Student: The target is the FAD assembly factor SdhE from Gammaproteobacteria.

Target sequence: MTDSTPASERQRLAWQCRRGLLELDHLFSRFLELGYDDLDAAGRVAFQRLLGEQDQVLNDWFMMGVEAPDTEIAALVERILAVVSVQRD

Starting minibinder sequence: SFLPRVIILWDAFETRVARQERELRRHGLGVAEITRLRDELARPYDRLMRKVAGGRPITREQLQAFNRSYRRIGDRAQAAFREKMRAALGQ

Here is the predicted structure of the unmutated complex.
Amino acid sequence: MTDSTPASERQRLAWQCRRGLLELDHLFSRFLELGYDDLDAAGRVAFQRLLGEQDQVLNDWFMMGVEAPDTEIAALVERILAVVSVQRD
Amino acid sequence: SFLPRVIILWDAFETRVARQERELRRHGLGVAEITRLRDELARPYDRLMRKVAGGRPITREQLQAFNRSYRRIGDRAQAAFREKMRAALGQ
Repeated sequence: MTDSTPASERQRLAWQCRRGLLELDHLFSRFLELGYDDLDAAGRVAFQRLLGEQDQVLNDWFMMGVEAPDTEIAALVERILAVVSVQRD
Repeated sequence: SFLPRVIILWDAFETRVARQERELRRHGLGVAEITRLRDELARPYDRLMRKVAGGRPITREQLQAFNRSYRRIGDRAQAAFREKMRAALGQ
């Protein structure tokens, strides 16, 4: 039986976050570093649901400014953007 | 608001071109063309940041225009990077 440890879950998340689109890969990599640990349990479930979407849909929400129809996902998208965009210089 | 998206696109671009510049320098190659392309995207980025500093929001149309520039200039930087590496290594 394999334990579902935080490190093991983080590795699985890192693989799911690699989408092959440079800006999404950048965004999700930064979020795993900067904000994932601050999500509560419901937020982590919402993040897993978000990662199940097609790349075109994620690009529309994150990069093109299309609003997600699910309110919880839309709030998570804005949270991820806010966390990753806070200054880095 | 659309500001975070502009910042993230810029950060992704900067990360990519910084890596390209490092790799070119590692092979003794000039970086001037990559630096010029970075400056080319920096100008519209700086204009948007000044607008925000002046209290005006970024519109969806401005985000979409910046995204087009990001993609166009990023593609040119990648093409220039590959051409220089190919000429230097693959001969």

All structures and binding effects here are computed predictions, not measurements.

What does N67->Y in helix 3 of the binder do?

Tutor: Predicted affinity increases. The asparagine only grazes the target's M63 and M64. Tyrosine is long enough to lie against both methionines and the target's E23, and it hydrogen-bonds to target residues E23 and N59. The binder's R71 loses its salt bridge with E23, but a ring that covers nonpolar surface while carrying a polar tip seems to outweigh that loss. Y67 becomes part of the working design.

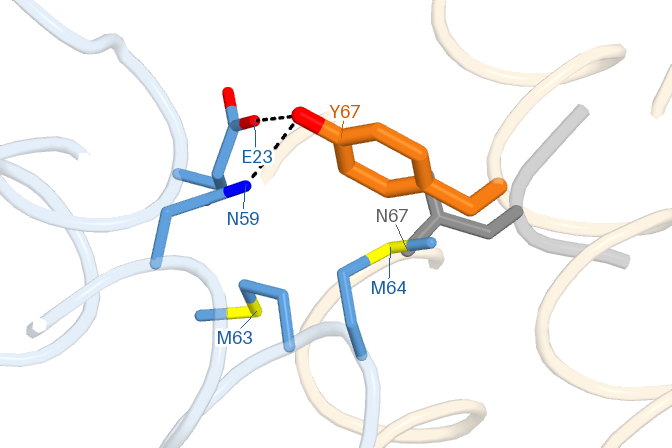
N67->Y, with the old side chain in gray, the new one in orange and target residues E23, N59, M63 and M64 in blue. The close-ups each come from a single predicted structure, whose polar contacts are dashed; some don't hold up in repeat predictions, and the text doesn't count them.

Student: What happens with R5->E in helix 1?

Tutor: Predicted binding stays about the same. R5 hydrogen-bonds to the backbone of the target's W61 and F62, rests against its F62, M63, G65 and L81, and forms a salt bridge with its E78. Glutamate keeps only the packing with M63 and L81. Elsewhere, the binder's R60 settles against the target's G65, while the binder's L63 leaves the target's M64. The contacts don't explain why losing so much costs so little. The working design keeps R5.

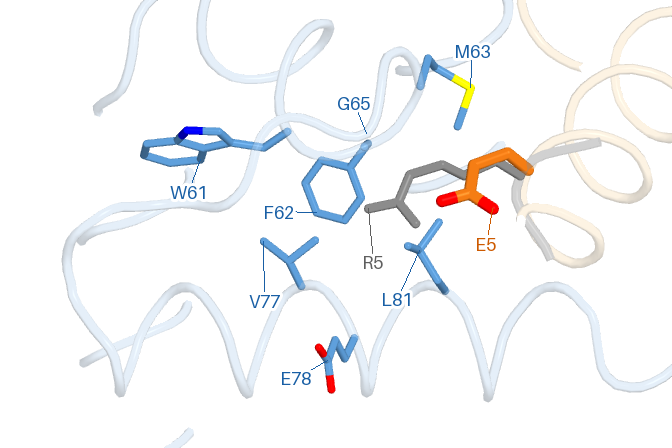
R5->E among target residues W61, F62, M63, G65, E78 and L81.

Student: And D11->G, in the same helix?

Tutor: Computed binding goes down. The aspartate only brushes the target's H26, and glycine has just a faint contact with the target's R88. The clearer losses are nearby: the binder's L9 no longer meets the target's E23, and the binder's A12 comes away from H26. Glycine makes a helix more flexible, so it may loosen the stretch that presents those two side chains. D11 stays.

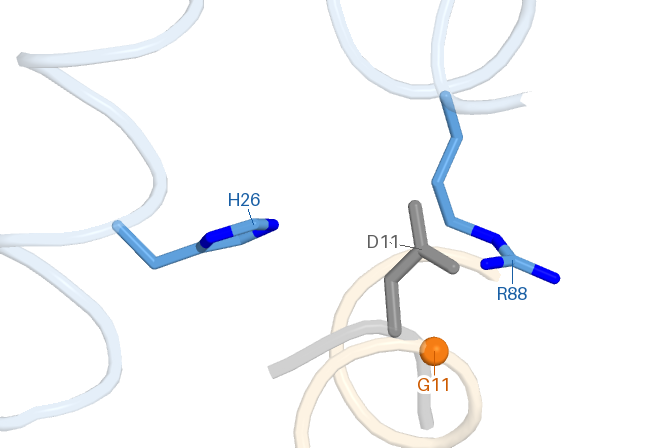
D11->G with the target's H26 and R88.

Student: How does R71->L in helix 3 fare?

Tutor: Predicted affinity is essentially unchanged. In the working design, R71 has only a marginal contact with the target's E23, and so does leucine. With the salt bridge already gone, removing the positive charge probably has little to disturb. The mutation is not carried forward.

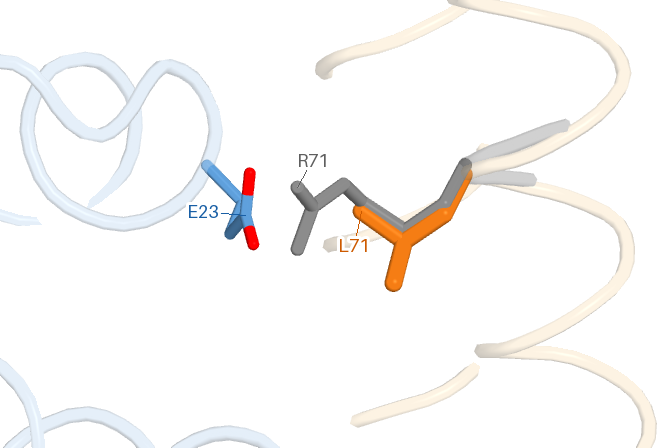
R71->L beside the target's E23.

Student: What about R5->F?

Tutor: The modelled interface deteriorates, and the binder takes a different pose. The arginine's backbone hydrogen bonds and its salt bridge with the target's E78 are gone, and phenylalanine lies against the target's H26, L27 and V84. Glutamate gives up the same polar bonds without a clear penalty, so their loss alone is an unlikely cause. The bulky ring may instead favor another patch and draw the binder out of place. R5 remains.

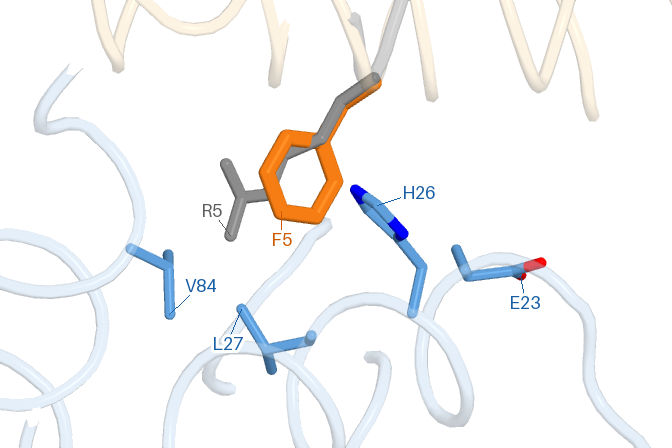
R5->F, with the old binder laid onto the new pose, near target residues E23, H26, L27 and V84.

Student: What comes of I8->H in helix 1?

Tutor: Computed binding holds about level. Isoleucine sits in a mostly nonpolar patch formed by the target's L27, L81, V84 and S85. Histidine keeps L27, exchanges the others for the target's H26 and M63, and hydrogen-bonds to the backbone of its E23. The binder's R5 also loses its packing with M63. This looks like a roughly even trade, and the working design retains I8.

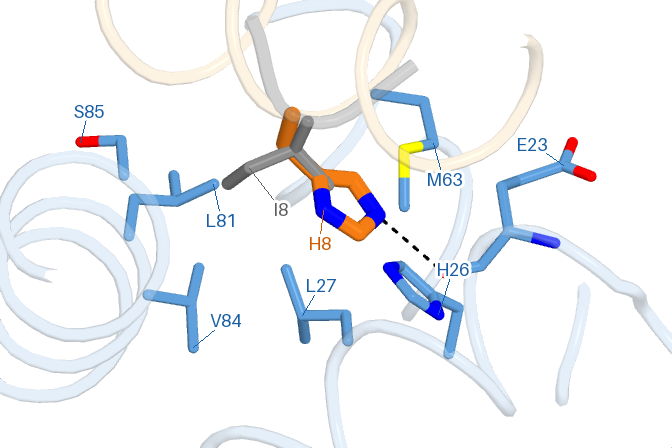
I8->H amid target residues E23, H26, L27, M63, L81, V84 and S85.

Student: And next door, I7->Y?

Tutor: There is no clear change in predicted affinity. Both isoleucine and tyrosine lean on the target's S85. The larger ring and its hydroxyl find no new partner, which probably explains why the extra size adds nothing. I7 is kept.

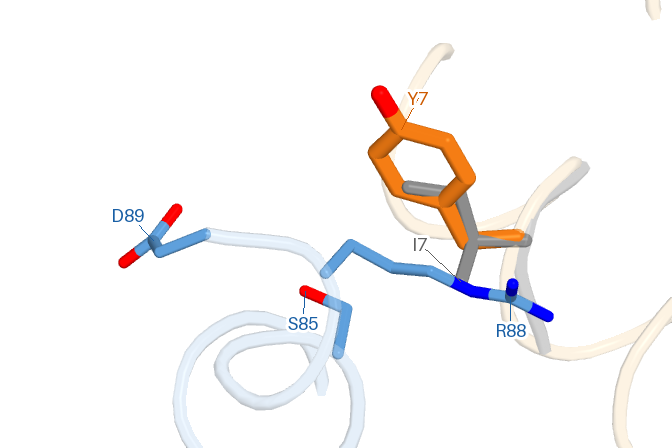
I7->Y with target residues S85, R88 and D89.

Student: What does P4->S do, near the start of helix 1?

Tutor: Predicted binding is weaker. Proline rests on the target's L81. Serine preserves that contact and adds a hydrogen bond to the target's S85, while the backbone of the binder's S1 gains one to the target's E78. These gains don't account for the result. Proline's rigid ring may help shape the start of the helix, and hydrogen bonds often earn little where they must compete with water. P4 stays in place.

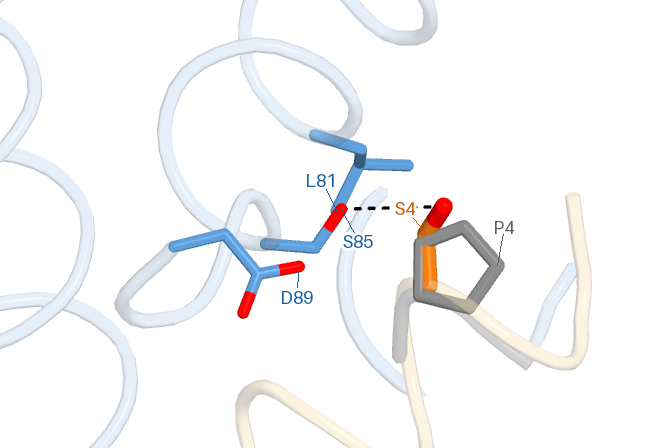
P4->S near target residues L81, S85 and D89.

Student: How about R71->Y?

Tutor: Predicted affinity decreases. Tyrosine forms a hydrogen bond with the target's E23, which the arginine hardly reaches, so again the contacts offer no explanation. Since leucine is tolerated here, the missing charge is unlikely to be responsible. Perhaps another large ring is hard to fit where the binder's Y67 and Y70 already gather around that glutamate. The working design keeps R71.

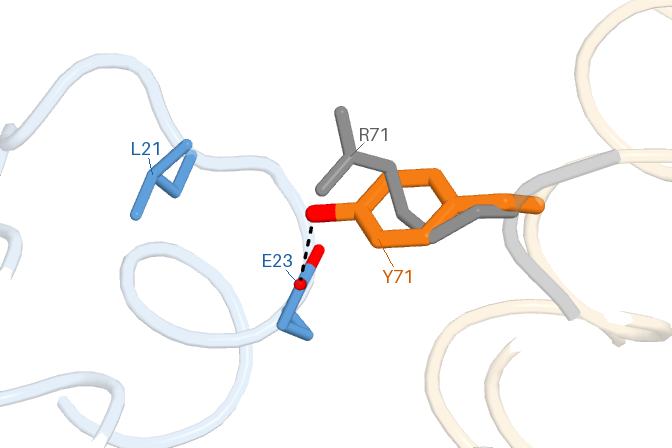
R71->Y alongside the target's L21 and E23.

Student: What is the effect of Y70->R, also in helix 3?

Tutor: The modelled interface is about as good as before. Y70 lies against the target's E23 and hydrogen-bonds to it. Arginine keeps the packing and replaces the hydrogen bond with a salt bridge, and the binder's A12 picks up the target's L22. Pairing charges with E23 brings no evident advantage, possibly because both charged groups must shed water to meet. This mutation is left out.

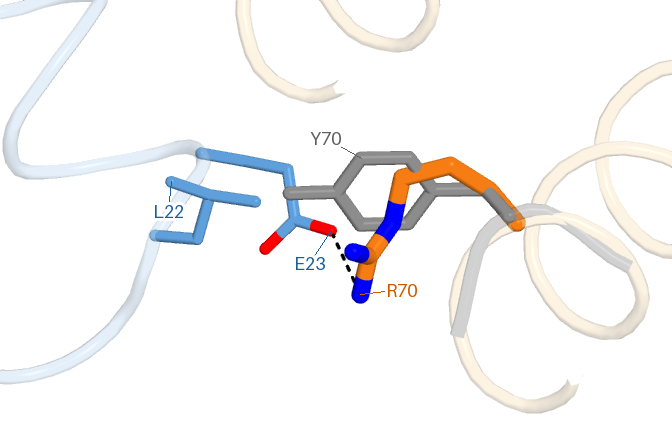
Y70->R with the target's L22 and E23.

Student: And Q64->H, earlier in that helix?

Tutor: Computed binding goes up. Glutamine already rests against the target's M64. Histidine holds that contact and adds a hydrogen bond to the methionine's backbone. Its ring is less flexible than a glutamine side chain, so it plausibly presents a hydrogen-bonding group at a suitable angle while still covering the methionine. H64 joins Y67 in the working design.

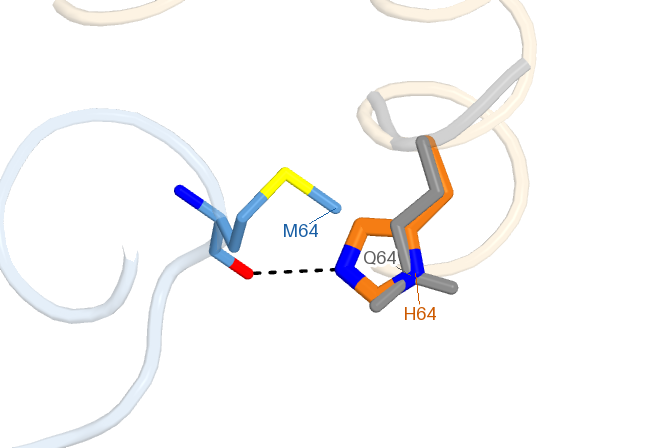
Q64->H in the binder, next to M64 of the target.

Student: What does Y67->L give?

Tutor: Predicted binding hardly moves. Leucine loses the tyrosine's hydrogen bond to the target's E23 and only skims that residue and the target's M63 and M64. Meanwhile, the binder's R71 regains its salt bridge with E23 and hydrogen-bonds to the target's N59. The arginine appears to compensate, which suggests that binder positions 67 and 71 offer alternative ways to engage the same polar patch. Y67 is retained.

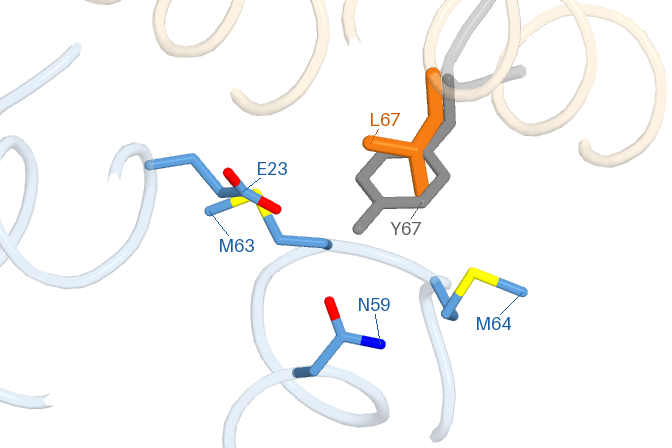
Y67->L facing target residues E23, N59, M63 and M64.

Student: How does the design with Y70->F do?

Tutor: The modelled interface improves. Removing the hydroxyl removes a hydrogen bond to the target's E23, but the ring still lies against that residue and now meets the target's L22 as well. The binder's R71 also recovers its salt bridge with E23. A likely reading is that a plain nonpolar ring suits the leucine and leaves the carboxylate available to arginine, though the two effects can't be separated here. F70 enters the working design.

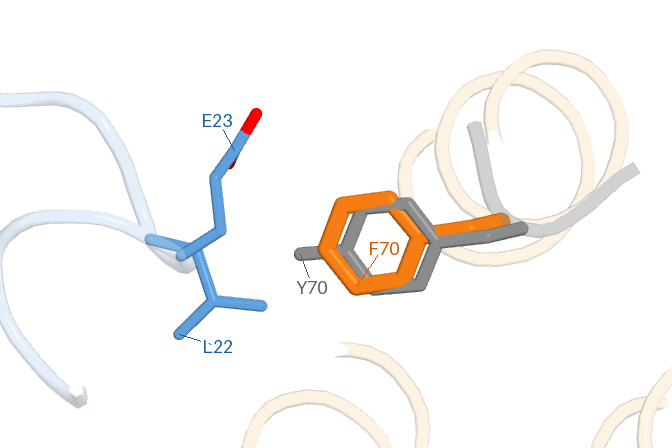
Y70->F beside target residues L22 and E23.

Student: What about R56->V, in a loop of the binder?

Tutor: Predicted affinity is much the same. Neither arginine nor valine makes a lasting contact with the target, so the change of charge and shape presumably goes unfelt at the interface. R56 stays.

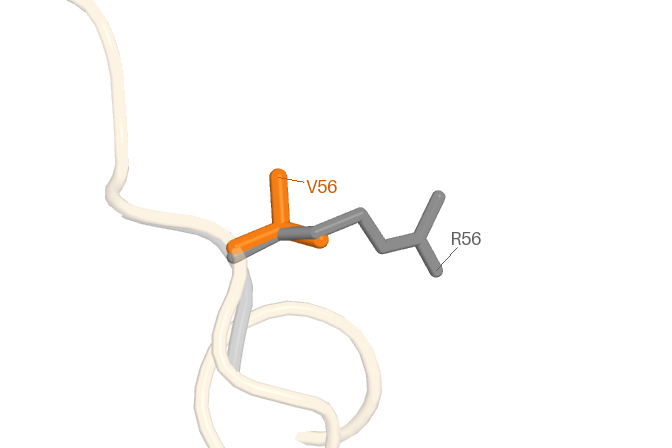
R56->V, with no target residue close enough to be drawn.

Student: And T15->N in helix 1?

Tutor: Computed binding shows no real shift. Threonine and asparagine each make only glancing contact with the target's H26. One small polar side chain seems to serve as well as the other at this edge of the interface, and the working design keeps T15.

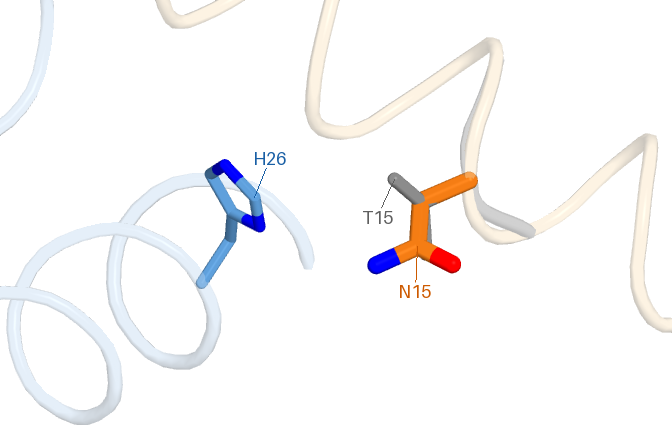
T15->N near the target's H26.

Student: What happens with A12->Q, a turn earlier?

Tutor: Predicted binding is far weaker. Alanine's methyl group fits against the target's L22 and H26. Glutamine keeps H26, gives up L22, and reaches the target's E23, packing against it and hydrogen-bonding to its backbone. The disruption spreads across both binder helices at the site: R16 loses the target's L22, L9 loses its packing with the target's E23, and Y67 loses its hydrogen bond to that same glutamate. The longer side chain probably wedges apart surfaces that alanine lets sit close together. A12 remains.

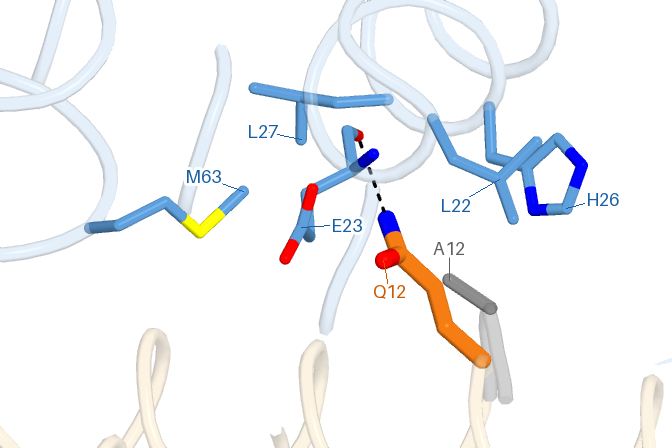
A12->Q surrounded by target residues L22, E23, H26, L27 and M63.

Student: What does Y67->N, a return to the starting residue, do?

Tutor: The modelled interface comes out about even. Asparagine packs only against the target's M64, giving up the tyrosine's hydrogen bonds to the target's E23 and N59 and its packing with E23 and M63. The contacts don't explain why this matters so little when tyrosine helps the starting design. With H64 and F70 present, the binder may depend less on position 67, since the value of a residue can change with its neighbors. The working design still carries Y67.

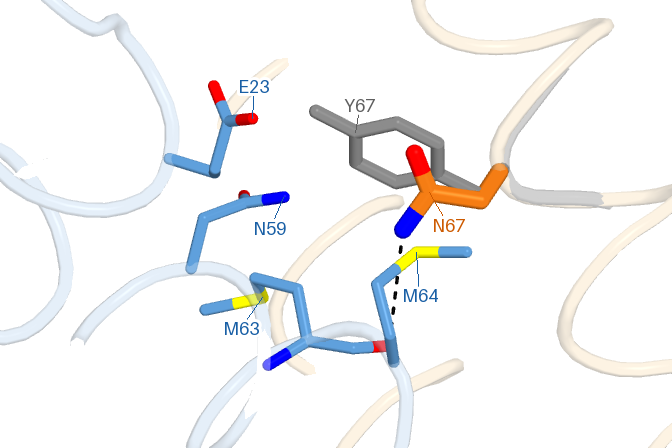
Y67->N with target residues E23, N59, M63 and M64.

Student: How does L9->W in helix 1 turn out?

Tutor: Predicted affinity decreases sharply. Leucine lies against both E23 and M63 of the target, whereas tryptophan keeps only M63. Other binder residues suffer too: R5 comes off the target's M63, Y67 loses its hydrogen bond to the target's E23, and F70 parts from the target's L22. The indole ring is probably too large for the space and displaces its neighbors, so more hydrophobic surface does not mean more packing. L9 is kept.

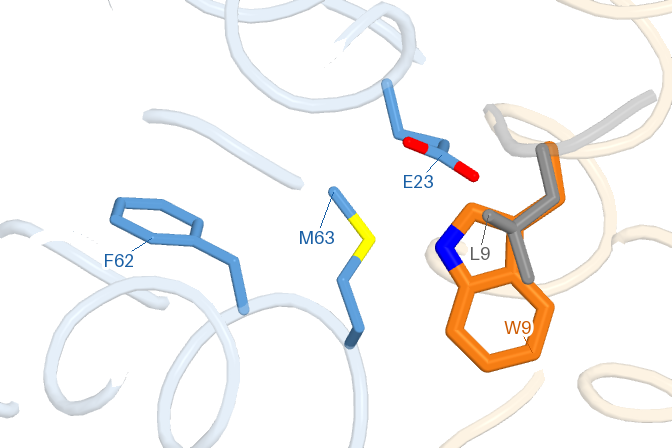
L9->W next to target residues E23, F62 and M63.

Student: Which design comes out best overall?

Tutor: The one carrying N67->Y/Q64->H/Y70->F, all in helix 3. Its predicted binding is far stronger than that of the starting design, and its interface is modelled with confidence.

Final sequence: SFLPRVIILWDAFETRVARQERELRRHGLGVAEITRLRDELARPYDRLMRKVAGGRPITREQLHAFYRSFRRIGDRAQAAFREKMRAALGQ

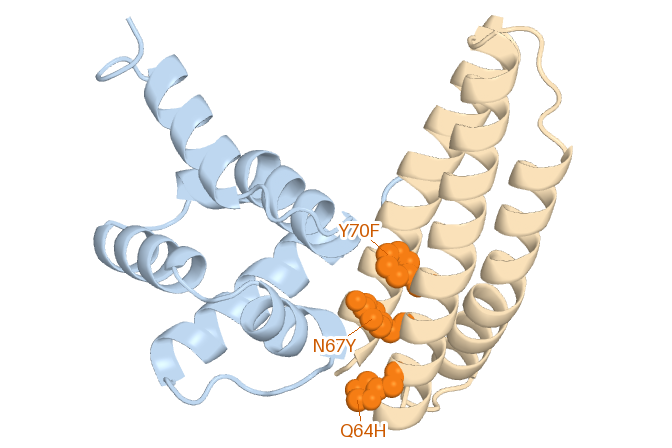
The whole final complex, with the target in pale blue, the binder in pale orange and the side chains that differ from the start as orange spheres.

Student: So what does this target want from a binder?

Tutor: The predictions favor two helices fitting closely around the target's L22, E23, H26, M63 and M64, with helix 1 also covering its L27, L81, V84 and S85. On binder helix 1, size appears to matter most: a small alanine at 12 and a medium, nonpolar leucine at 9. Proline is preferred to serine at 4, and aspartate to glycine at 11. The binder's R5 and I8 make broad contacts, although glutamate at 5 and histidine at 8 do about as well.

On binder helix 3, the predictions favor histidine at 64, bonding to the backbone of the target's M64, and phenylalanine at 70, against the target's L22 and E23, with the binder's R71 pairing with that glutamate. Tyrosine at 67 spans the target's methionines and its E23 and N59, but its advantage fades in later designs. Binder positions 7, 15 and 56 are indifferent to the mutations tried.

Above all, the predictions argue against extra bulk at binder positions 9 and 12. They also disfavor phenylalanine at 5 and tyrosine at 71, and they give no reason to add a hydrogen bond at the price of the close packing around it.